# Pairing with a strand of a LexA family protein

The exposed edge of a β-strand offers backbone hydrogen bonds that water can also supply. A binder has to replace that water while fitting the greasy and charged side chains on either side. That is the problem posed by this site on a LexA family protein from Hymenobacter.

Target sequence: MDLNRLMLRHPDASFLARAVGESMTGAGIHDGDVLAVDRSMRAQNGDIVVACVEGEYTVKRLEKRPDSAALIAANPAYKPIVVRNADDLRIFGVVVAVLHPLVGEGRRGRELRIKN

Starting minibinder, 72 residues: GMKESVELRIEKKGNLLRAEIIYIVIVLGWRLFHSKVYIAKTKEEAKEKAKEYLEIYKENAEPLIEYLKELQ

Predicted complex (target, then binder):
Amino acid sequence: MDLNRLMLRHPDASFLARAVGESMTGAGIHDGDVLAVDRSMRAQNGDIVVACVEGEYTVKRLEKRPDSAALIAANPAYKPIVVRNADDLRIFGVVVAVLHPLVGEGRRGRELRIKN
Amino acid sequence: GMKESVELRIEKKGNLLRAEIIYIVIVLGWRLFHSKVYIAKTKEEAKEKAKEYLEIYKENAEPLIEYLKELQ
Repeated sequence: MDLNRLMLRHPDASFLARAVGESMTGAGIHDGDVLAVDRSMRAQNGDIVVACVEGEYTVKRLEKRPDSAALIAANPAYKPIVVRNADDLRIFGVVVAVLHPLVGEGRRGRELRIKN
Repeated sequence: GMKESVELRIEKKGNLLRAEIIYIVIVLGWRLFHSKVYIAKTKEEAKEKAKEYLEIYKENAEPLIEYLKELQ
């Protein structure tokens, strides 16, 4: 997969990553989907983000709070990840699109993998 | 061809509205999905913000569609 061919809004700051797991199925992100991630965007409340928590990358919806933040799964089987010190939350980038194959489409497995 | 759909969901939360704008493109055997959750004071504000997000999502879709054509 050639990221330069994608002509994303910020191609030098954008990446494709594969979602692994089921924590975001309620937001339309399924295992094996391709995420277009923009690292140049400042994440806002309600964005789907790739974040690093305790050394692990994850895909979640960002909920900003006055003195904290939460990473919210779009799957009731998954508990929120609450970050009480906002400095401990590292946002890798904002998910600007999710590409989901409908049926019978192949996938190349060379992208960064992001655990749901 | 290409099919597009737009959905704006609005839910009252106290004196404010919680909105979710959803934009979907179905093209070349793929579904492109975008969503954003946000707070608005009125339905008019929720709709205006939705229009702003939709413009961004449409601009982002063009290069993704070109990428999908290459995969064919």

Every structure and effect on binding here comes from prediction, not from laboratory measurement.

At the start, the binder's third strand makes backbone hydrogen bonds with target Val98 and His100, while its helix rests against target Leu6, Leu8 and Leu99. Salt bridges join binder Glu20, Lys36 and Glu59 to target Arg61, Asp47 and Arg9, respectively. Edited residues always belong to the binder, and each round begins from the running best, initially the starting design.

## Round 1: Tyr67→Val and Glu70→Trp

Problem: Should we expect Tyr67→Val with Glu70→Trp to keep, gain or lose binding?

Solution: The pair is predicted to lose binding. In the helix, Tyr67 touches target Met1 and Leu6, while Glu70 has no steady partner. The variant cannot be placed confidently. Valine's shorter reach may matter, but the two edits cannot be separated.

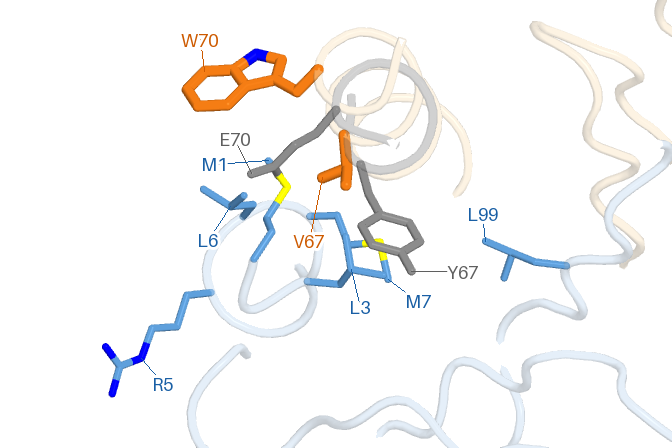
Tyr67→Val and Glu70→Trp, with old side chains gray, new ones orange, and target residues including Met1 and Leu6 blue. Throughout, dashed lines are the polar contacts of just the one model drawn; some don't hold up in repeat predictions, and the text doesn't count them.

## Round 2: His34→Leu and Pro63→Met

Problem: Do His34→Leu and Pro63→Met raise affinity?

Solution: No, predicted affinity is about unchanged, and the running best stays. On the third strand, Leu34 keeps histidine's contact with target Ala97 but cannot make its hydrogen bond to the target Val96 backbone. In the helix, Met63 keeps target Met7 and trades Leu8 for Leu6. Hydrogen bonds to target Gln44 and Arg61 also disappear, so gains and losses may cancel.

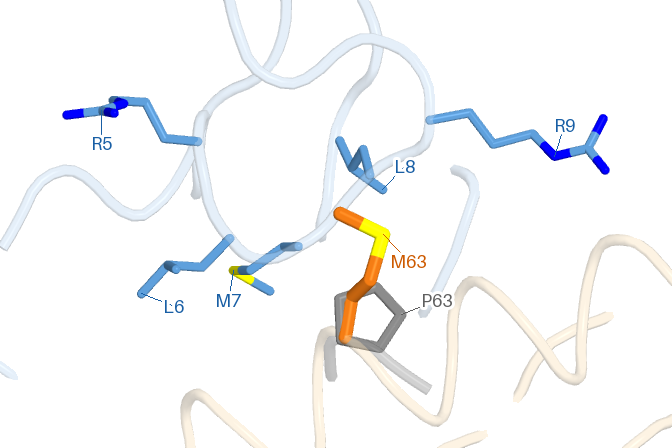
Pro63→Met beside target Leu6, Met7 and Leu8.

## Round 3: Tyr67→Trp

Problem: Does the Tyr67→Trp variant bind less well than the running best?

Solution: No, it is predicted to bind about as well, and is not adopted. The larger ring keeps target Met1 and Leu6 and adds Leu3. An extra contact need not bring an advantage.

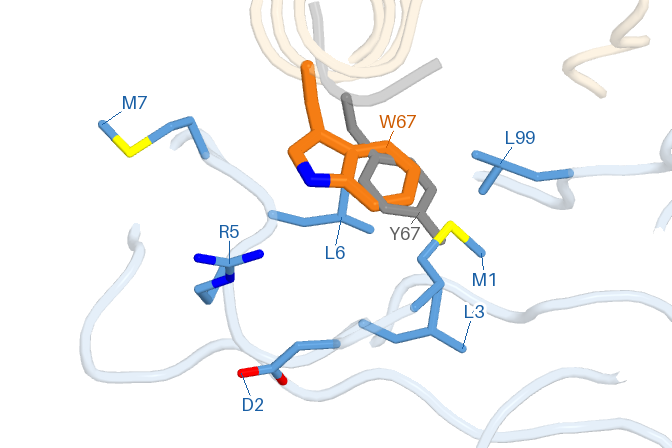
Tyr67→Trp with target Met1, Leu3 and Leu6.

## Round 4: Leu32→His and Leu64→Thr

Problem: Is binding kept, gained or lost with Leu32→His and Leu64→Thr?

Solution: A loss is expected. Strand residue Leu32 only grazes target Val98 and Leu99, while helix residue Leu64 sits against target Leu8 and Leu99. No reliable complex emerges for the variant. Both edits add polarity beside greasy surface, and either could be responsible.

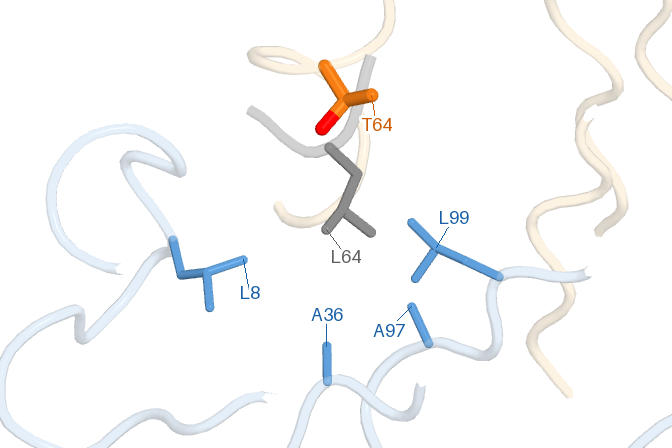
Leu64→Thr with target Leu8 and Leu99.

## Round 5: His34→Phe and Ser35→Gln

Problem: Are His34→Phe and Ser35→Gln a gain-of-affinity pair?

Solution: Yes, predicted affinity improves greatly, and both edits enter the running best. Phe34 lies against target Ala97, giving up histidine's hydrogen bond to target Val96. Gln35 loses serine's hydrogen bond to target Arg61 and only brushes that residue and Ile48.

Elsewhere, binder Trp30, Leu32 and Tyr67 gain packing against target Val34, Leu99 and Leu16, respectively, while binder Lys36 leaves target Gly46. Better hydrophobic seating plausibly outweighs the lost bonds, though neither edit can take the credit alone.

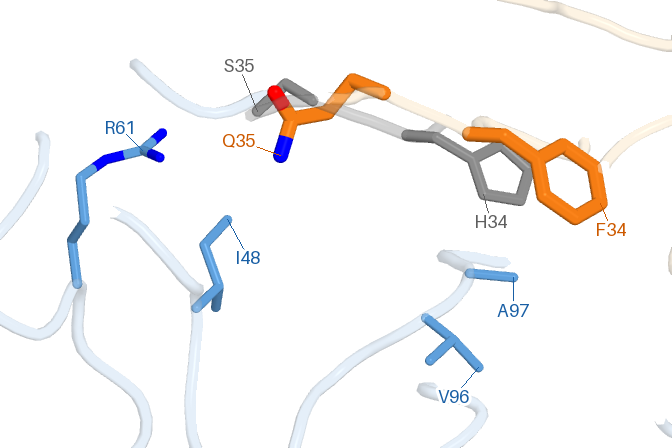
His34→Phe and Ser35→Gln among target Ile48, Arg61, Val96 and Ala97.

## Round 6: Arg31→Gln and Glu70→Gly

Problem: With Arg31→Gln and Glu70→Gly, does the design bind less well?

Solution: Yes, modelled binding is weaker. Gln31 preserves the strand's backbone hydrogen bond to target His100, but its packing shifts from that residue to target Leu102. Position 70 has no steady contact either way. The cost could come from that shift or from glycine loosening the helix.

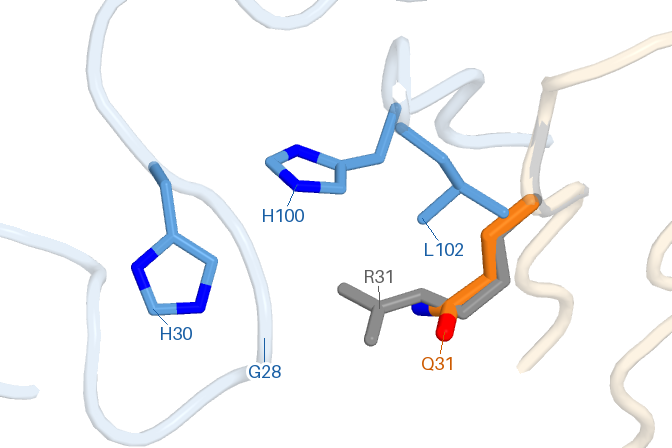
Arg31→Gln near target His100 and Leu102.

## Round 7: Leu68→Tyr

Problem: Would you expect Leu68→Tyr to keep, gain or lose binding?

Solution: A large loss is predicted. Leu68 reaches from the helix to target Leu99, and with tyrosine the binder's placement becomes uncertain. The space may be too tight for a ring tipped with a hydroxyl.

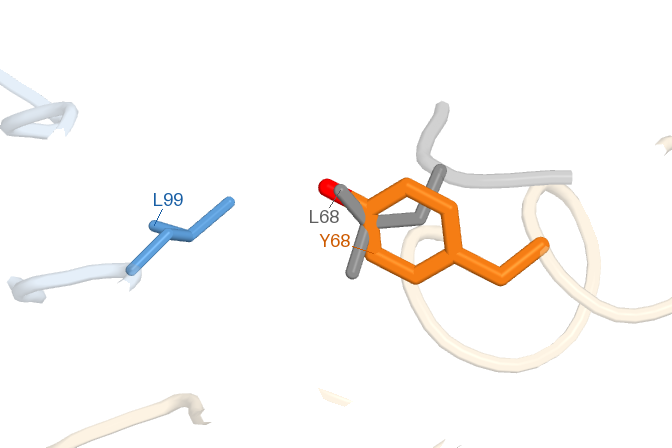
Leu68→Tyr beside target Leu99.

## Round 8: Tyr67→Arg

Problem: Is Tyr67→Arg a gain-of-affinity edit?

Solution: No, it reduces predicted affinity. Tyr67 covers target Leu6, Leu16 and Leu99, of which arginine retains only Leu16. A new contact between binder Ile56 and target Met7 does not compensate. This leucine cluster probably suits an aromatic face better than a flexible, charged chain.

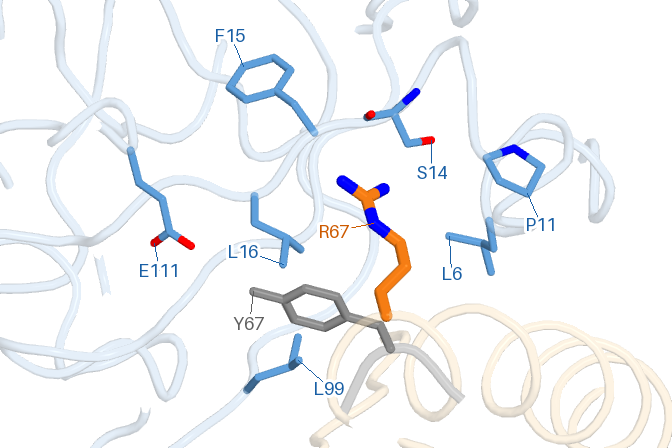
Tyr67→Arg among target Leu6, Leu16 and Leu99.

## Round 9: Phe34→Tyr

Problem: Does the Phe34→Tyr variant bind less well than the running best?

Solution: Yes, far less well in the prediction. Phe34 rests on target Ala97, and adding one hydroxyl leaves no trustworthy arrangement. Since histidine and leucine also fit here in earlier designs, tyrosine may simply be too long, or may bury its hydroxyl without a partner.

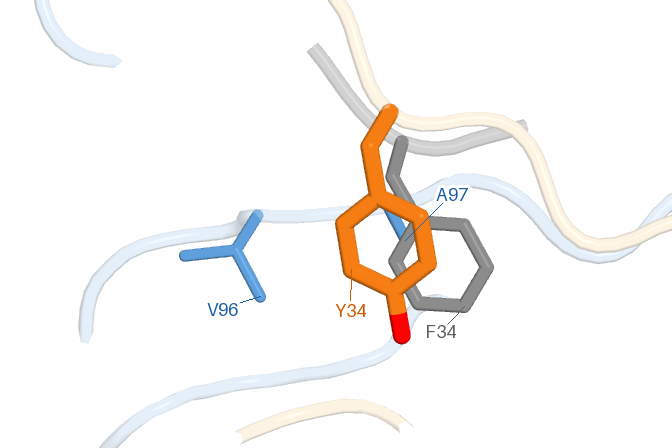
Phe34→Tyr beside target Val96 and Ala97.

## Round 10: Trp30→Lys

Problem: Does Trp30→Lys keep, gain or lose binding?

Solution: It is expected to lose a great deal. At the start of the third strand, Trp30 spreads across target Val34, Leu99, His100 and Pro101. The lysine variant has no dependable placement, perhaps because a narrow, charged chain cannot cover so broad a patch.

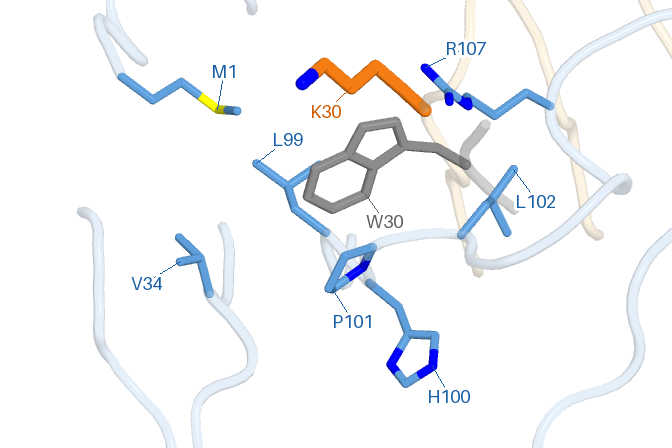
Trp30→Lys with target Val34, Leu99, His100 and Pro101.

## Round 11: Ile26→Pro

Problem: Does Ile26→Pro improve affinity?

Solution: No, computed affinity falls sharply, and the complex becomes uncertain. Ile26, on the second strand, hardly reaches target Leu102, so contacts explain little. Proline lacks a backbone NH and may disrupt the binder's own sheet.

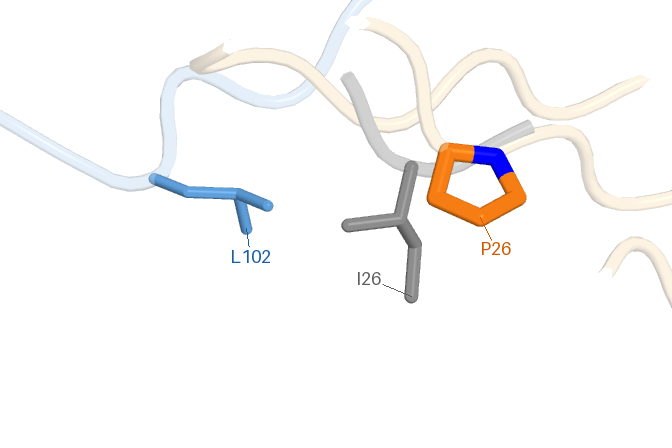
Ile26→Pro near target Leu102.

## Round 12: Leu32→Val and Tyr67→Phe

Problem: Do Leu32→Val and Tyr67→Phe weaken binding?

Solution: No, predicted binding is about the same, and the running best stands. Phe67 keeps target Leu6, Leu16 and Leu99 and adds Met1. The shorter Val32 draws back from target Leu99, and binder Trp30 loses target Val34. Tyrosine's hydroxyl looks dispensable, although the edits could offset each other.

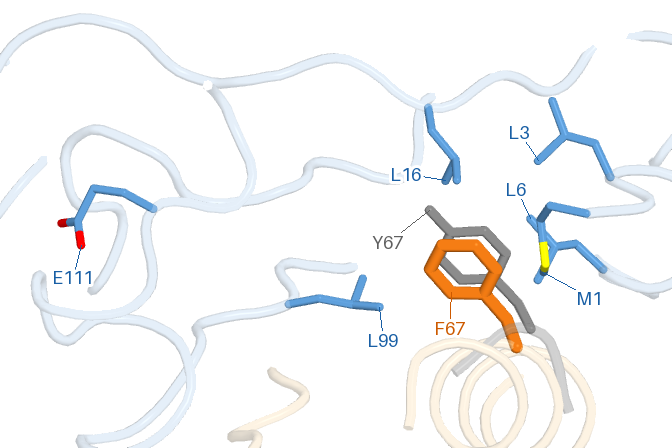
Tyr67→Phe among target Met1, Leu6, Leu16 and Leu99.

## Round 13: Leu64→Gln and Glu70→Ser

Problem: Should binding hold, rise or fall with Leu64→Gln and Glu70→Ser?

Solution: It is predicted to fall steeply, with no convincing bound structure. Leu64 touches target Leu8, whereas Glu70 has no lasting contact. That makes the loss of a greasy side chain at 64 the likelier cause, without proving it.

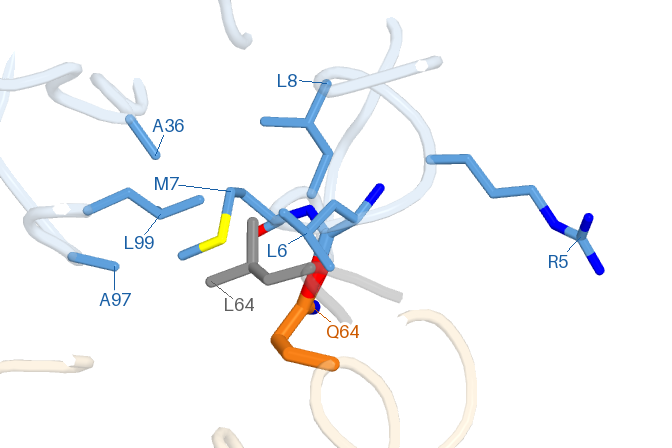
Leu64→Gln near target Leu8, Ala97 and Leu99.

## Round 14: Arg31→Ala

Problem: Is Arg31→Ala a gain-of-affinity edit?

Solution: No, it greatly reduces modelled affinity. Arg31 both pairs with the backbone of target His100 and lies against that residue. Alanine could in principle keep the backbone bond, yet the variant cannot be positioned reliably, suggesting that the long side chain matters too.

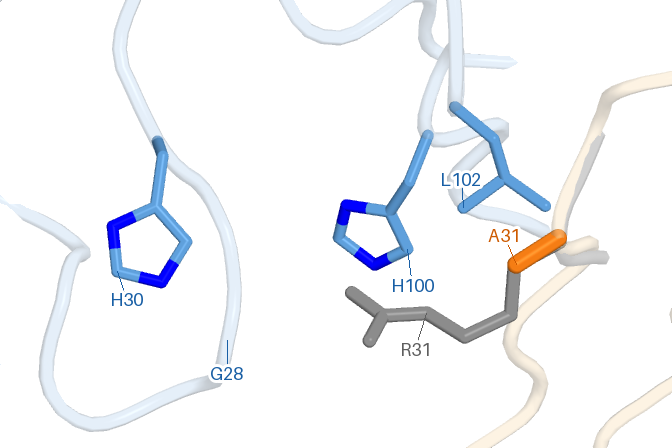
Arg31→Ala near target His30, His100 and Leu102.

## Round 15: Trp30→Phe and Pro63→Leu

Problem: Does a variant with Trp30→Phe and Pro63→Leu bind less well?

Solution: Yes, weaker binding is predicted. Phe30 holds target Pro101 but gives up Val34, Leu99 and His100. Leu63 touches target Leu8 just as proline does. The smaller ring at 30 is the natural suspect, though it is not tested alone.

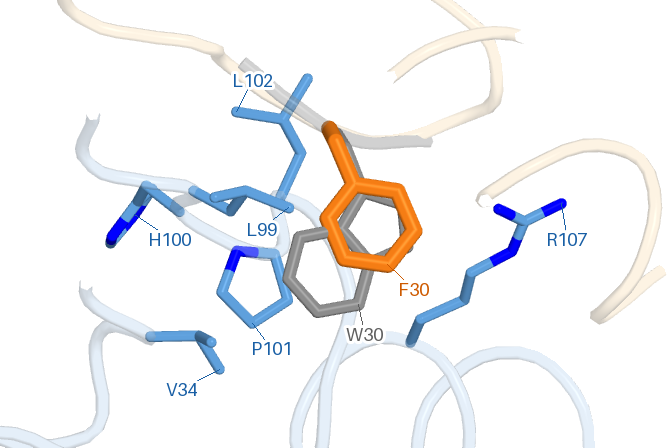
Trp30→Phe with target Val34, Leu99, His100 and Pro101.

## Round 16: Arg31→Asp

Problem: Will Arg31→Asp keep, gain or lose binding?

Solution: The prediction is a heavy loss. Arginine lies along target His100, while aspartate yields no well-defined complex. Charge reversal may contribute, but neutral alanine also fares very poorly and the longer glutamine less so, which points toward reach.

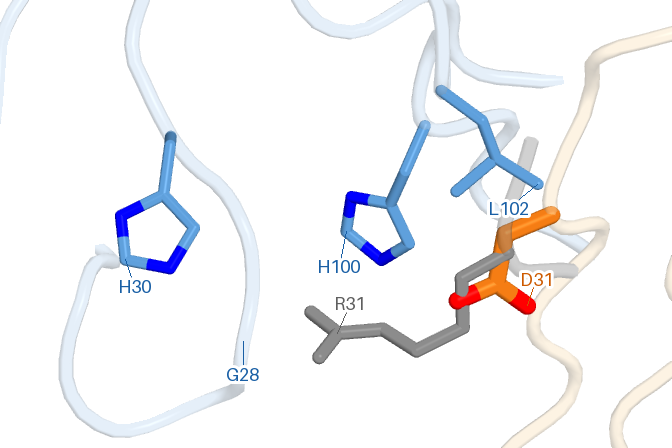
Arg31→Asp beside target His30, His100 and Leu102.

## Round 17: Lys36→Arg and Leu64→Phe

Problem: Do Lys36→Arg and Leu64→Phe increase affinity?

Solution: No, predicted affinity drops a long way. Strand residue Lys36 forms a salt bridge with target Asp47, and Leu64 meets target Leu8. The variant's contacts are too uncertain to read. Charge and greasiness are preserved, so bulk or shape at either position may be the trouble.

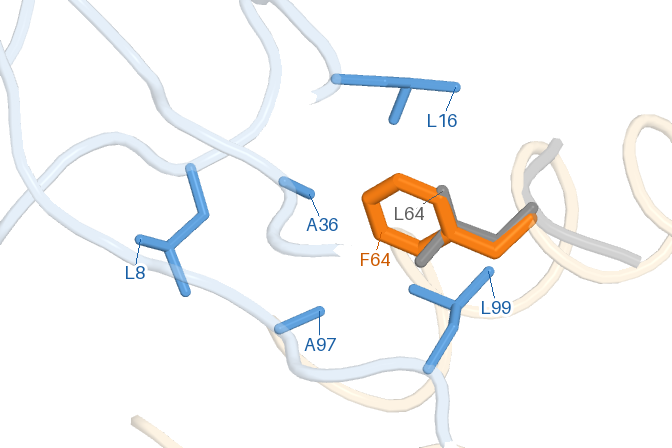
Leu64→Phe among target Leu8, Leu16 and Leu99.

## Round 18: Trp30→Arg

Problem: Does the Trp30→Arg variant bind less well than the running best?

Solution: Yes, computed binding is much weaker. No credible arrangement replaces tryptophan's hold on target Val34, Leu99, His100 and Pro101. Arginine has a flat tip but, like lysine, seems a poor substitute for a wide, mostly nonpolar ring.

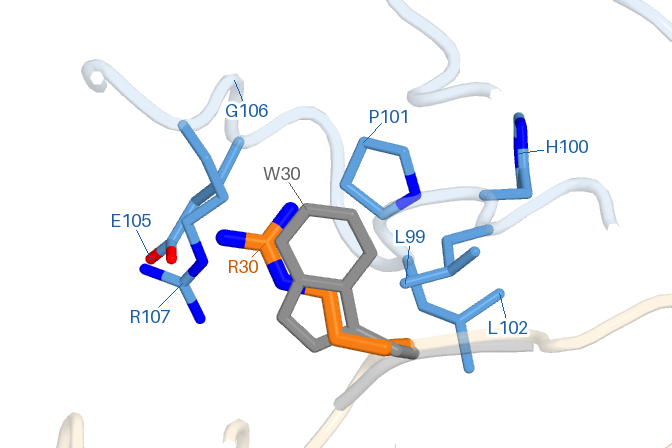
Trp30→Arg with target Leu99, Pro101 and Arg107.

## Round 19: Phe33→Arg

Problem: Should we expect Phe33→Arg to keep, gain or lose binding?

Solution: It is predicted to gain binding, and joins the running best. Phe33, on the third strand, leans on target Val98 and pairs with its backbone. Arg33 gives up that packing but keeps the pairing, touches target Gly28 and hydrogen-bonds to the backbone of target Ala27. A long hydrogen-bond donor appears well suited to this target loop.

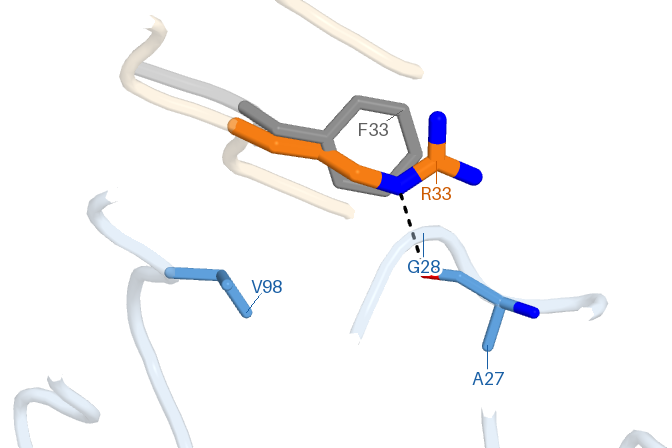
Phe33→Arg with target Ala27, Gly28 and Val98.

## What this target wants

The best design overall carries His34→Phe, Ser35→Gln and Phe33→Arg. Its interface is modelled with confidence, and it is predicted to bind far better than the start.

Final sequence: GMKESVELRIEKKGNLLRAEIIYIVIVLGWRLRFQKVYIAKTKEEAKEKAKEYLEIYKENAEPLIEYLKELQ

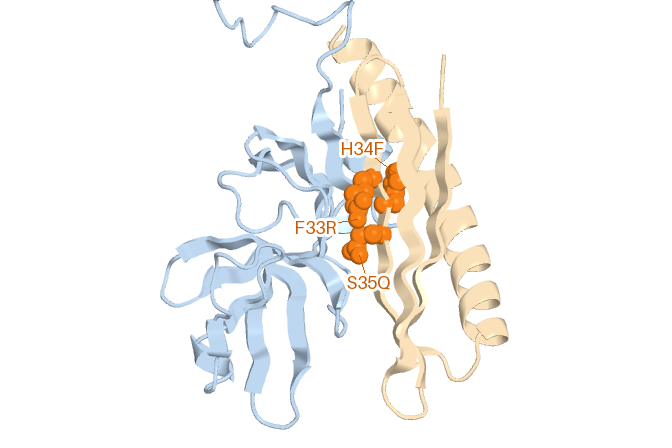
The whole final complex, with the target pale blue, the binder pale orange, and side chains that differ from the start as orange spheres.

The predictions favor a binder strand paired with target Val98 and His100. Along it, they prefer a broad tryptophan at 30, a long arginine at 31, and an arginine at 33 that reaches the target's loop backbone. Phenylalanine at 34 and glutamine at 35 are supported as a pair. In the final complex, the former rests on target Ala97, while the latter meets target Ile48 and hydrogen-bonds to target Arg61. The salt bridges from binder Glu20, Lys36 and Glu59 persist, though none is tested alone.

On the binder's helix, the predictions favor an aromatic ring at 67 and leucine at 68 against the target's leucines. Leucine also seems the safest choice at 64, although it is edited only in pairs and is not among the final contacts.

They disfavor lysine or arginine at binder position 30, short side chains at 31, tyrosine at 34 or 68, arginine at 67, and proline at 26 in the supporting strand. The predicted preference is for closely fitted nonpolar side chains over the target's greasy patches, and polar ones where a partner lies within reach.